# Fitting a minibinder to the helical surface of a Mucilaginibacter DNA-binding protein

Nonpolar side chains gain from being buried, whereas charged ones pay a price for leaving water. The site on this target, a DNA-binding protein from Mucilaginibacter, mixes both kinds: phenylalanine, leucine, valine and proline lie among acidic and basic residues on a largely helical surface. A binder has to cover the former without stranding the latter.

The target sequence, possibly a single domain of the protein: MTPALKAYIDSWLNEAGQDLLSAQRLREIEPMILDNACFHCQQAIEKYLKAFPIYHGLDIERTHNIIFLLSECANFDPVFATIDPLNINAYAVQGCYPDSNLLPEVEEAKAYYQLALQVRFLVTERVVFA

The starting minibinder, 88 residues long: MSEKEKKEEKYKKEFKKYQKEFQKMLKALENGEDVDIKDIAEVVQKLFKVLADYEDGGSAPKELAKVLAEDLKELAELLKEKKKKKKQ

Structure prediction before any mutation:
Amino acid sequence: MTPALKAYIDSWLNEAGQDLLSAQRLREIEPMILDNACFHCQQAIEKYLKAFPIYHGLDIERTHNIIFLLSECANFDPVFATIDPLNINAYAVQGCYPDSNLLPEVEEAKAYYQLALQVRFLVTERVVFA
Amino acid sequence: MSEKEKKEEKYKKEFKKYQKEFQKMLKALENGEDVDIKDIAEVVQKLFKVLADYEDGGSAPKELAKVLAEDLKELAELLKEKKKKKKQ
């Protein structure tokens, strides 16, 4: 693996980690902004799931579709087929509609945060640099 | 026992409960039995939920994370082997 490719993959992992930190802090600060926390969970998951195919030599996909990204990861490691994506794709368009009605409950926001932690765990355990 | 130690013991006990269930599924897969992928996903999600709840309450023991990582690697190998046999 070239140093440039490693740096590119690391940039995806670092940005995913920043989104996950943002989601964590938004969940802790204000219940009324849980839709923003869920958006950052979706962003973290998307970036982790993009880093994995790139690590395996695929070009980046320009998509926000978590279900598609999971199926792509499952081609390399079938453990990704055991992930339940919930309704996470609904948060991929959070900023696209001026009248978005996504108002997650506290337990729903927690579930998406836990999903993001699960995805981080799987990807970081499998993306290994020699 | 401190309040923190009581919570830690609770999470370890709950983790071991679901890990035992997961190990039964891994053994079934190893023996060539069909295990519904939805059932596997459910128990794996429960294991991650216990681990995530633990981290929110403080530092998670690295030993539990390592056990889960090893079991998930075993799952991946068993699923790859099953897919290989299906092509034959």

All structures and binding effects were computed rather than measured, with a model scoring each interface. Each candidate was made from the best design so far, called the parent, and compared with it. Substitutions were always in the binder, which met the target through helices 2 and 3.

## 1. A52Q+K80D

Binder A52, on helix 2, rested against target Q114, and K80, on helix 3, lay against target P78. The candidate was far inferior by the score, and the model could not place it reliably. Aspartate may have been too short to cover P78 or repelled by target D77, but its effect could not be separated from the glutamine's.

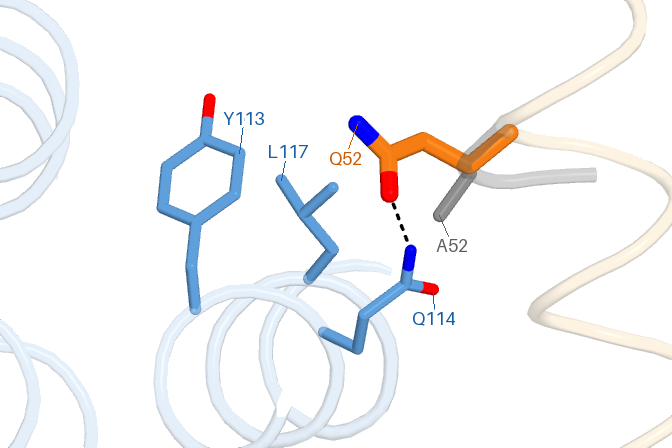
A52Q beside target Y113, Q114 and L117, with the old side chain gray, the new one orange and target residues blue. Throughout, dashed lines are the polar contacts of just the one model drawn; the text follows the consensus of the predictions, so the two can differ.

## 2. F48K+L75R

The ring of F48, on helix 2, met target Q118 and F121, while L75, on helix 3, grazed target V79 and T82. The modelled interaction became much weaker, with no dependable binding geometry. Both substitutions brought charge toward nonpolar surface, where shedding water was probably costly.

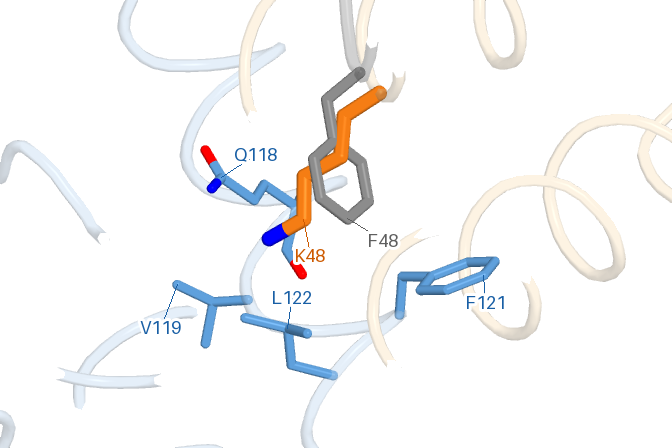
F48K, overlaid on the parent's pose, with target Q118, V119, F121 and L122.

## 3. K49M+L79F

K49, on helix 2, sat near the like charge of target K110, and L79, on helix 3, covered target P78. This pair underperformed badly in silico, and its position on the target was uncertain. Any relief of repulsion may have been outweighed by a bulky ring fitting poorly against the proline, though neither change was tested alone.

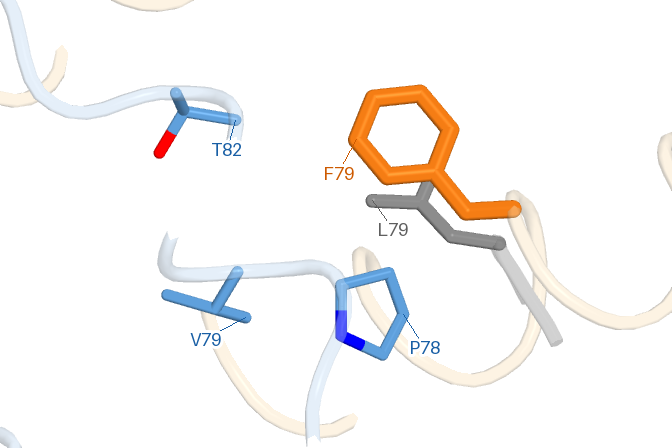
L79F with target P78, V79 and T82.

## 4. L72K

L72 reached from helix 3 to target V79 and F121. With lysine there, the candidate was far inferior by the score, and no trustworthy complex emerged. As a single substitution, this showed how sensitive position 72 was, most likely because an ammonium group finds no partner between hydrophobic side chains.

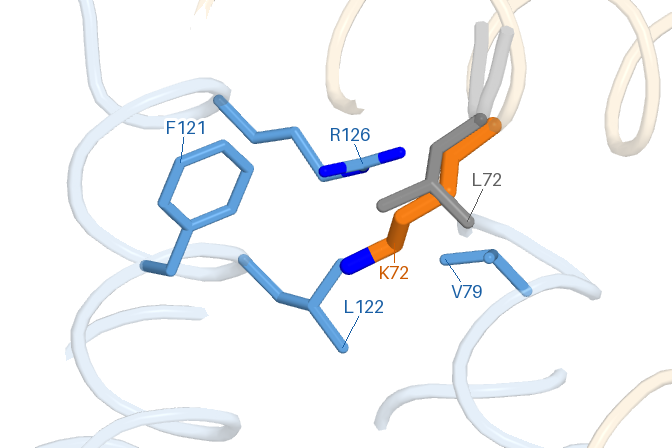
L72K, superimposed on the parent's pose, among target V79, F121, L122 and R126.

## 5. V44A

V44, on helix 2, only brushed target Q118. The modelled interaction got weaker when it became alanine, which made no lasting contact with the target. Valine's extra methyl groups may have filled useful space in this parent, although so marginal a contact explained little.

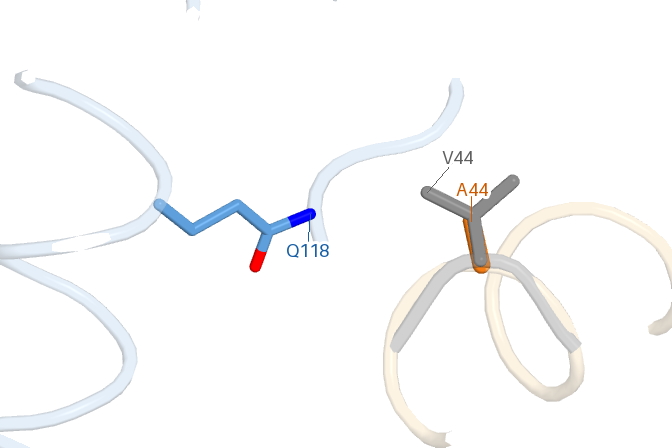
V44A near target Q118.

## 6. I40T+F48Q

On helix 2, I40 leaned on target T82, and F48 on target Q118 and F121. The candidate underperformed by a wide margin in silico and found no convincing placement. Smaller, more polar side chains probably buried too little hydrophobic surface, at either position or both.

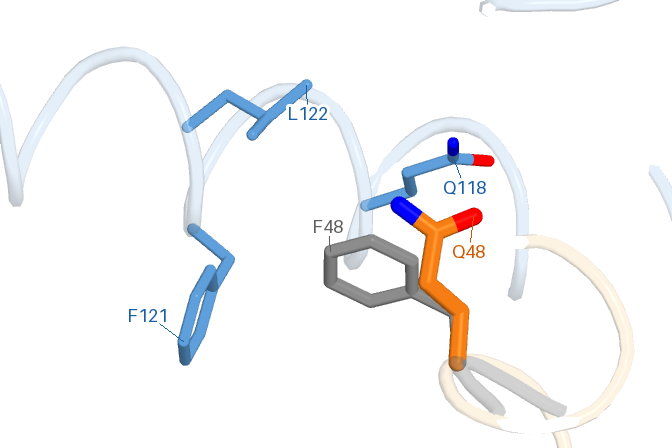
F48Q, laid onto the parent's pose, with target Q118, F121 and L122.

## 7. A41S+L72M

A41, on helix 2, touched target T82, and L72 lay against target V79 and F121. This candidate was superior by the score and became the parent.

S41 kept the contact with T82 and added a hydrogen bond to its backbone. M72 stayed on target V79 but met L122 in place of F121, and binder L75 also settled onto V79. Serine offers a hydroxyl with little added bulk, while methionine is flexible and, unlike the lysine tried earlier, nonpolar. Either could have supplied the gain.

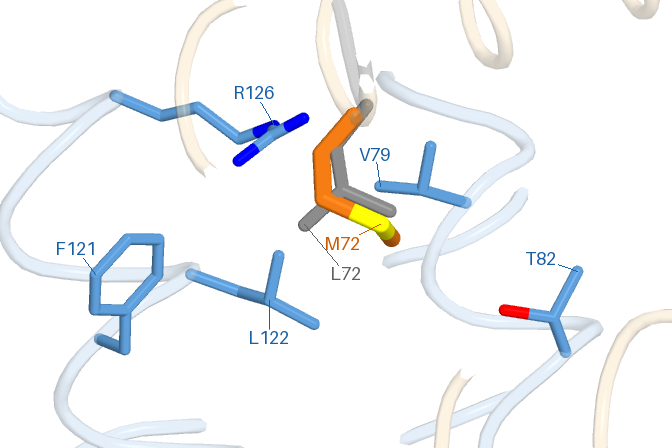
L72M among target V79, T82, F121, L122 and R126.

## 8. V44T+A76V

V44 skimmed target Q118, and A76, on helix 3, lay just within reach of target D77, P78, V79 and R126. The modelled interaction weakened sharply, leaving the bound arrangement unresolved. Valine branches close to the backbone and may have crowded this spot or destabilized the helix, while threonine added a hydroxyl that perhaps lacked a partner.

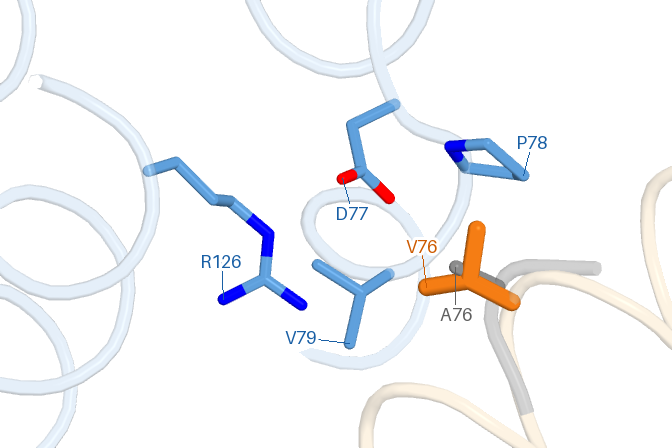
A76V facing target D77, P78, V79 and R126.

## 9. F48P+K80E

In this parent, F48 contacted target Q118, F121 and L122, and K80 still lay on target P78. The candidate was greatly inferior by the score and could not be positioned with confidence. Proline removed the aromatic ring and probably distorted helix 2, since it lacks a backbone amide hydrogen. Glutamate near target D77 may have added repulsion.

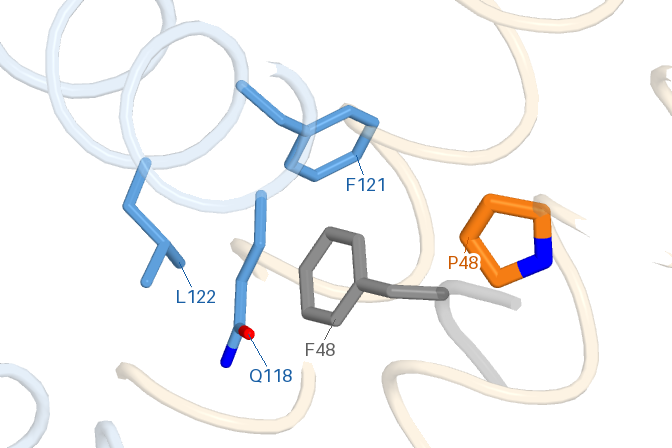
F48P, overlaid on the parent's pose, with target Q118, F121 and L122.

## 10. A52Y+L68Y

A52 now made only glancing contact with target Q114 and L117, while L68, on helix 3, sat against target F121. The two tyrosines left the candidate about level with the parent by the score, and they were not kept.

Y52 hydrogen-bonded to target R27 and spread over K110, Y113, Q114 and L117, while Y68 remained on F121. Elsewhere, binder F48 traded target L122 for L117, binder L75 traded target V79 for T82, and binder A76 gained target P78. These shifts may have offset the added surface: more contacts need not mean stronger predicted binding.

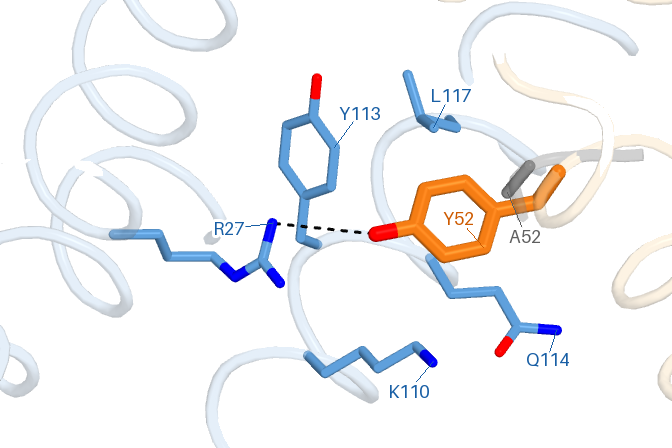
A52Y with target R27, K110, Y113, Q114 and L117.

## 11. A69S

A69, on helix 3, nestled against target F121 and E125. The modelled interaction was essentially unchanged, so the parent stayed. Serine preserved the F121 contact and formed a hydrogen bond with E125, which perhaps only repaid the bonds to water that both groups gave up.

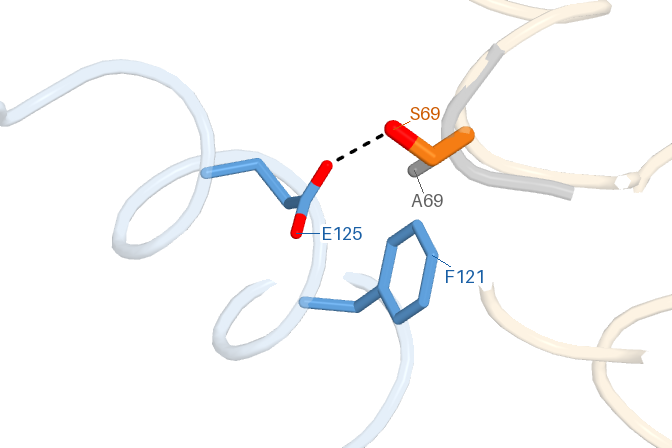
A69S beside target F121 and E125.

## 12. K49D+K80F

K49 lay close to the positive charge of target K110, and K80 ran alongside target P78. Replacing both lysines made the candidate underperform severely in silico, without a reliable bound structure. An acid might have suited K110, but aspartate is a poor helix former, and a rigid ring may have fitted P78 badly. Every candidate lacking K80 fared this poorly, though each carried a second substitution.

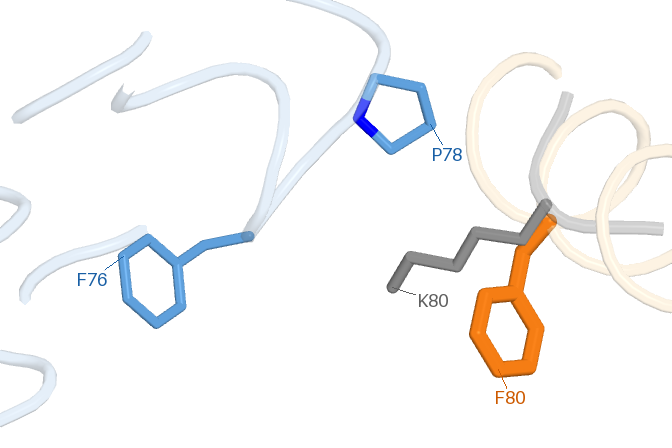
K80F, superimposed on the parent's pose, near target F76 and P78.

## 13. S41G+L79K

S41 touched target T82 and hydrogen-bonded to its backbone, while L79 covered target P78. The candidate was far inferior by the score, and the model gave no credible arrangement for it. Glycine removed the hydroxyl and tends to loosen helices, and lysine brought charge to a nonpolar contact. Either could account for the loss.

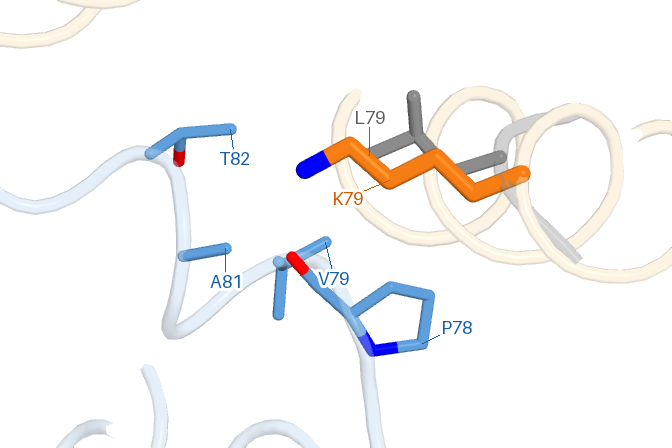
L79K, laid onto the parent's pose, with target P78, V79, A81 and T82.

## 14. A76S

Binder A76 lightly touched target D77, P78, V79 and R126. The serine candidate outperformed the parent in silico and replaced it.

S76 formed hydrogen bonds with target D77 and R126, although binder M72 lost its contact with target V79. Here the gain belonged to a single substitution. A small hydroxyl apparently reached the charged groups without the crowding that valine may have caused in candidate 8.

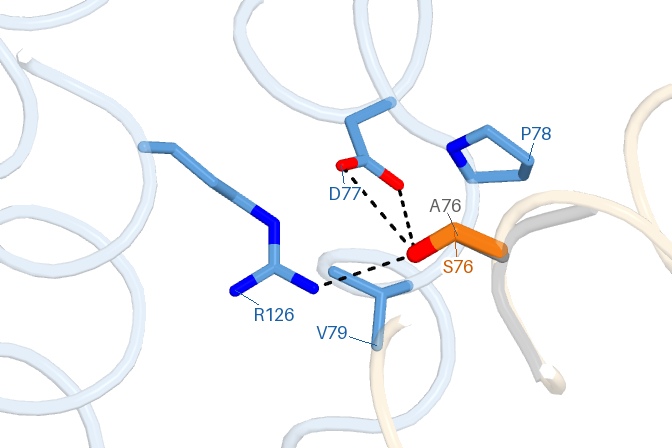
A76S facing target D77, P78, V79 and R126.

## 15. Q45R

Q45, on helix 2, had only a faint contact with target L86. The candidate performed on a par with the parent in silico and was not carried forward. Arginine found no consistent partner on the target, which suggested that it pointed mostly into solvent.

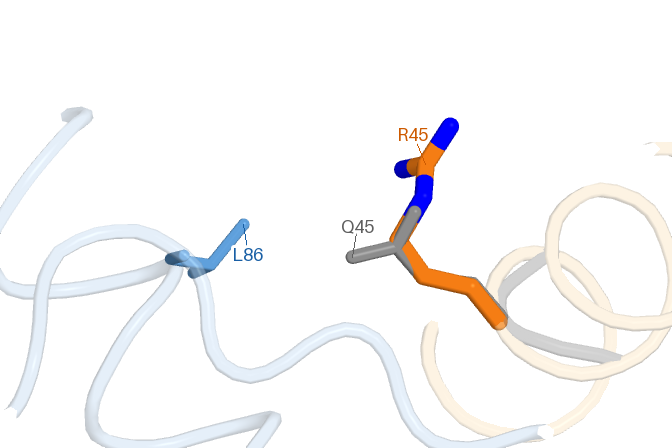
Q45R near target L86.

## 16. A52E+L68M

A52 sat at the fringe of target Q114 and L117, and L68 rested on target F121. The modelled interaction got weaker.

E52 lay against target Y113, Q114 and L117 and hydrogen-bonded to Q114, while M68 stayed on F121. However, binder D53 lost its own hydrogen bond to Q114, and binder S41 lost its packing against target T82. Glutamate may merely have displaced an existing partner while bringing charge near nonpolar residues, though methionine could also have contributed.

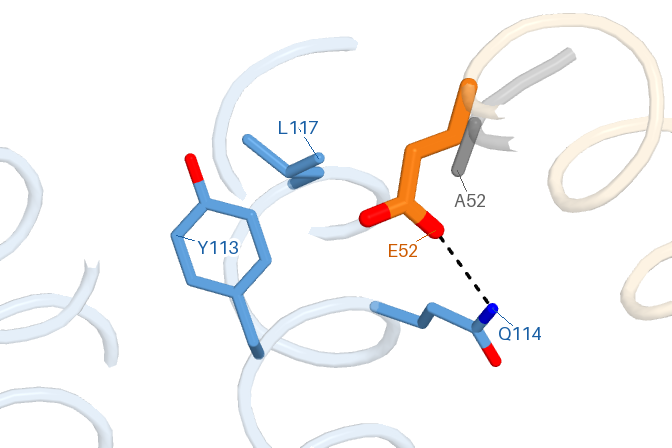
A52E beside target Y113, Q114 and L117.

## 17. S41T+V44A

S41 held target T82 through packing and a hydrogen bond to its backbone, and V44 scarcely reached target Q118. The candidate was superior by the score, and both substitutions passed into the parent.

T41 retained serine's interactions and also touched target D84, whereas A44 had no persistent target contact. Because V44A alone had underperformed in an earlier parent, threonine's added methyl group was the likelier source of the gain. S41T was never tested alone, however, and alanine may have behaved differently beside it.

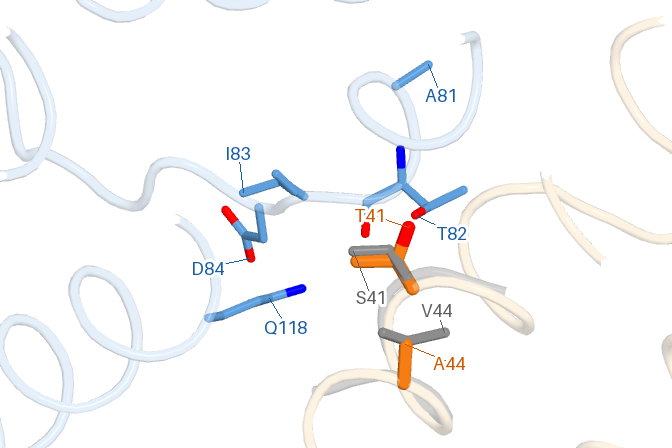
S41T+V44A with target A81, T82, I83, D84 and Q118.

## 18. L51G+L64M

L51, on helix 2, pressed against target F121, while L64, on helix 3, had no regular contact with the target. The pair underperformed in silico. Neither new residue engaged the target steadily, and binder S76 lost its hydrogen bond to target R126. Glycine probably uncovered part of F121 and made helix 2 more flexible, although an indirect effect of M64 remained possible.

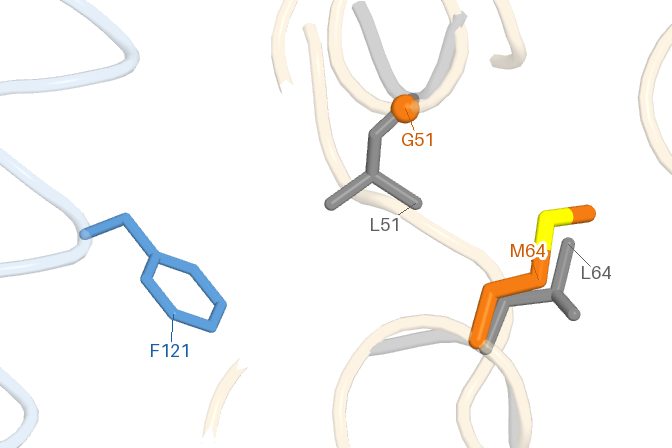
L51G+L64M with target F121.

## 19. K49M+E55P

On helix 2, K49 now lay against target Q114, and E55 formed a salt bridge with target R120. The candidate was inferior by the score. M49 maintained the Q114 contact, but P55 did not stay in touch with the target. The lost salt bridge and proline's strain on the helix were plausible causes, though K49M could have shared the blame.

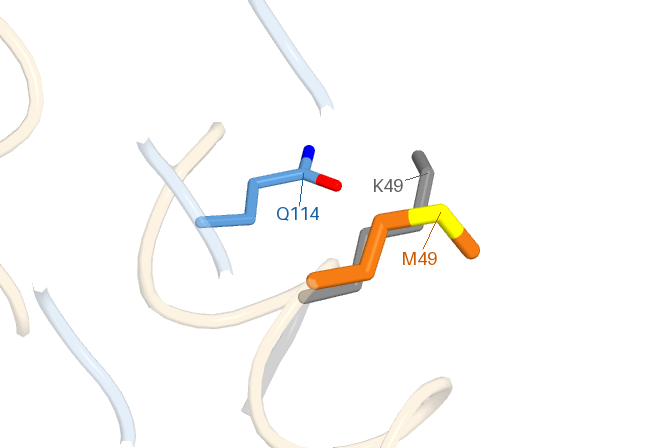
K49M beside target Q114.

## What this target wants from a binder

The best design was candidate 17, which carried A41T+V44A+L72M+A76S relative to the start. It was far superior to the starting design by the score, and its interface was predicted with confidence.

Its sequence: MSEKEKKEEKYKKEFKKYQKEFQKMLKALENGEDVDIKDITEVAQKLFKVLADYEDGGSAPKELAKVLAEDMKELSELLKEKKKKKKQ

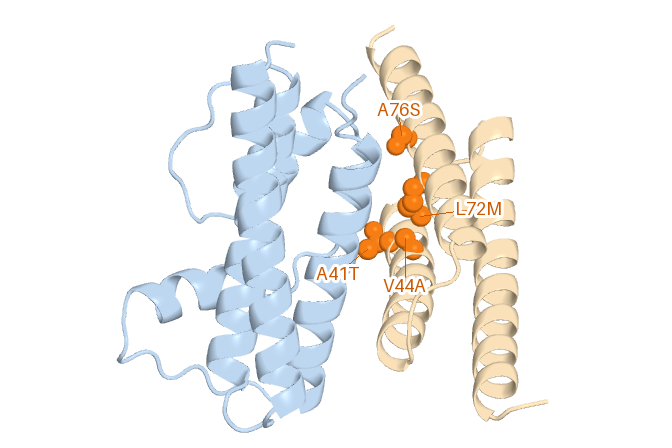
The final complex, with the target pale blue, the binder pale orange and side chains that differ from the start shown as orange spheres.

The predictions favor a hydrophobic centre, with binder F48, L51, L68 and A69 gathered around target F121, and F48 and M72 against target L122. Further along helix 3, leucines at binder positions 75 and 79 cover target V79 and P78, while I37 and I40 on helix 2 meet target T82.

Around that centre, they favor small hydroxyl side chains in particular places: serine at binder position 76 for target D77 and R126 and, less directly supported, threonine or serine at 41 for the backbone of target T82. The best design also kept binder D53 and E55 paired with target K110 and R120, respectively, and binder K80 against target D77 and P78.

The predictions argue most clearly against lysine at binder position 72. Paired substitutions also caution against polar or charged replacements at 40, 48, 75 and 79, against glycine or proline in the contacting helices, and against giving up K80. Extra hydrogen bonds from positions 52 and 69 came with no predicted gain, so a new polar contact appears worthwhile only where it adds more than it displaces.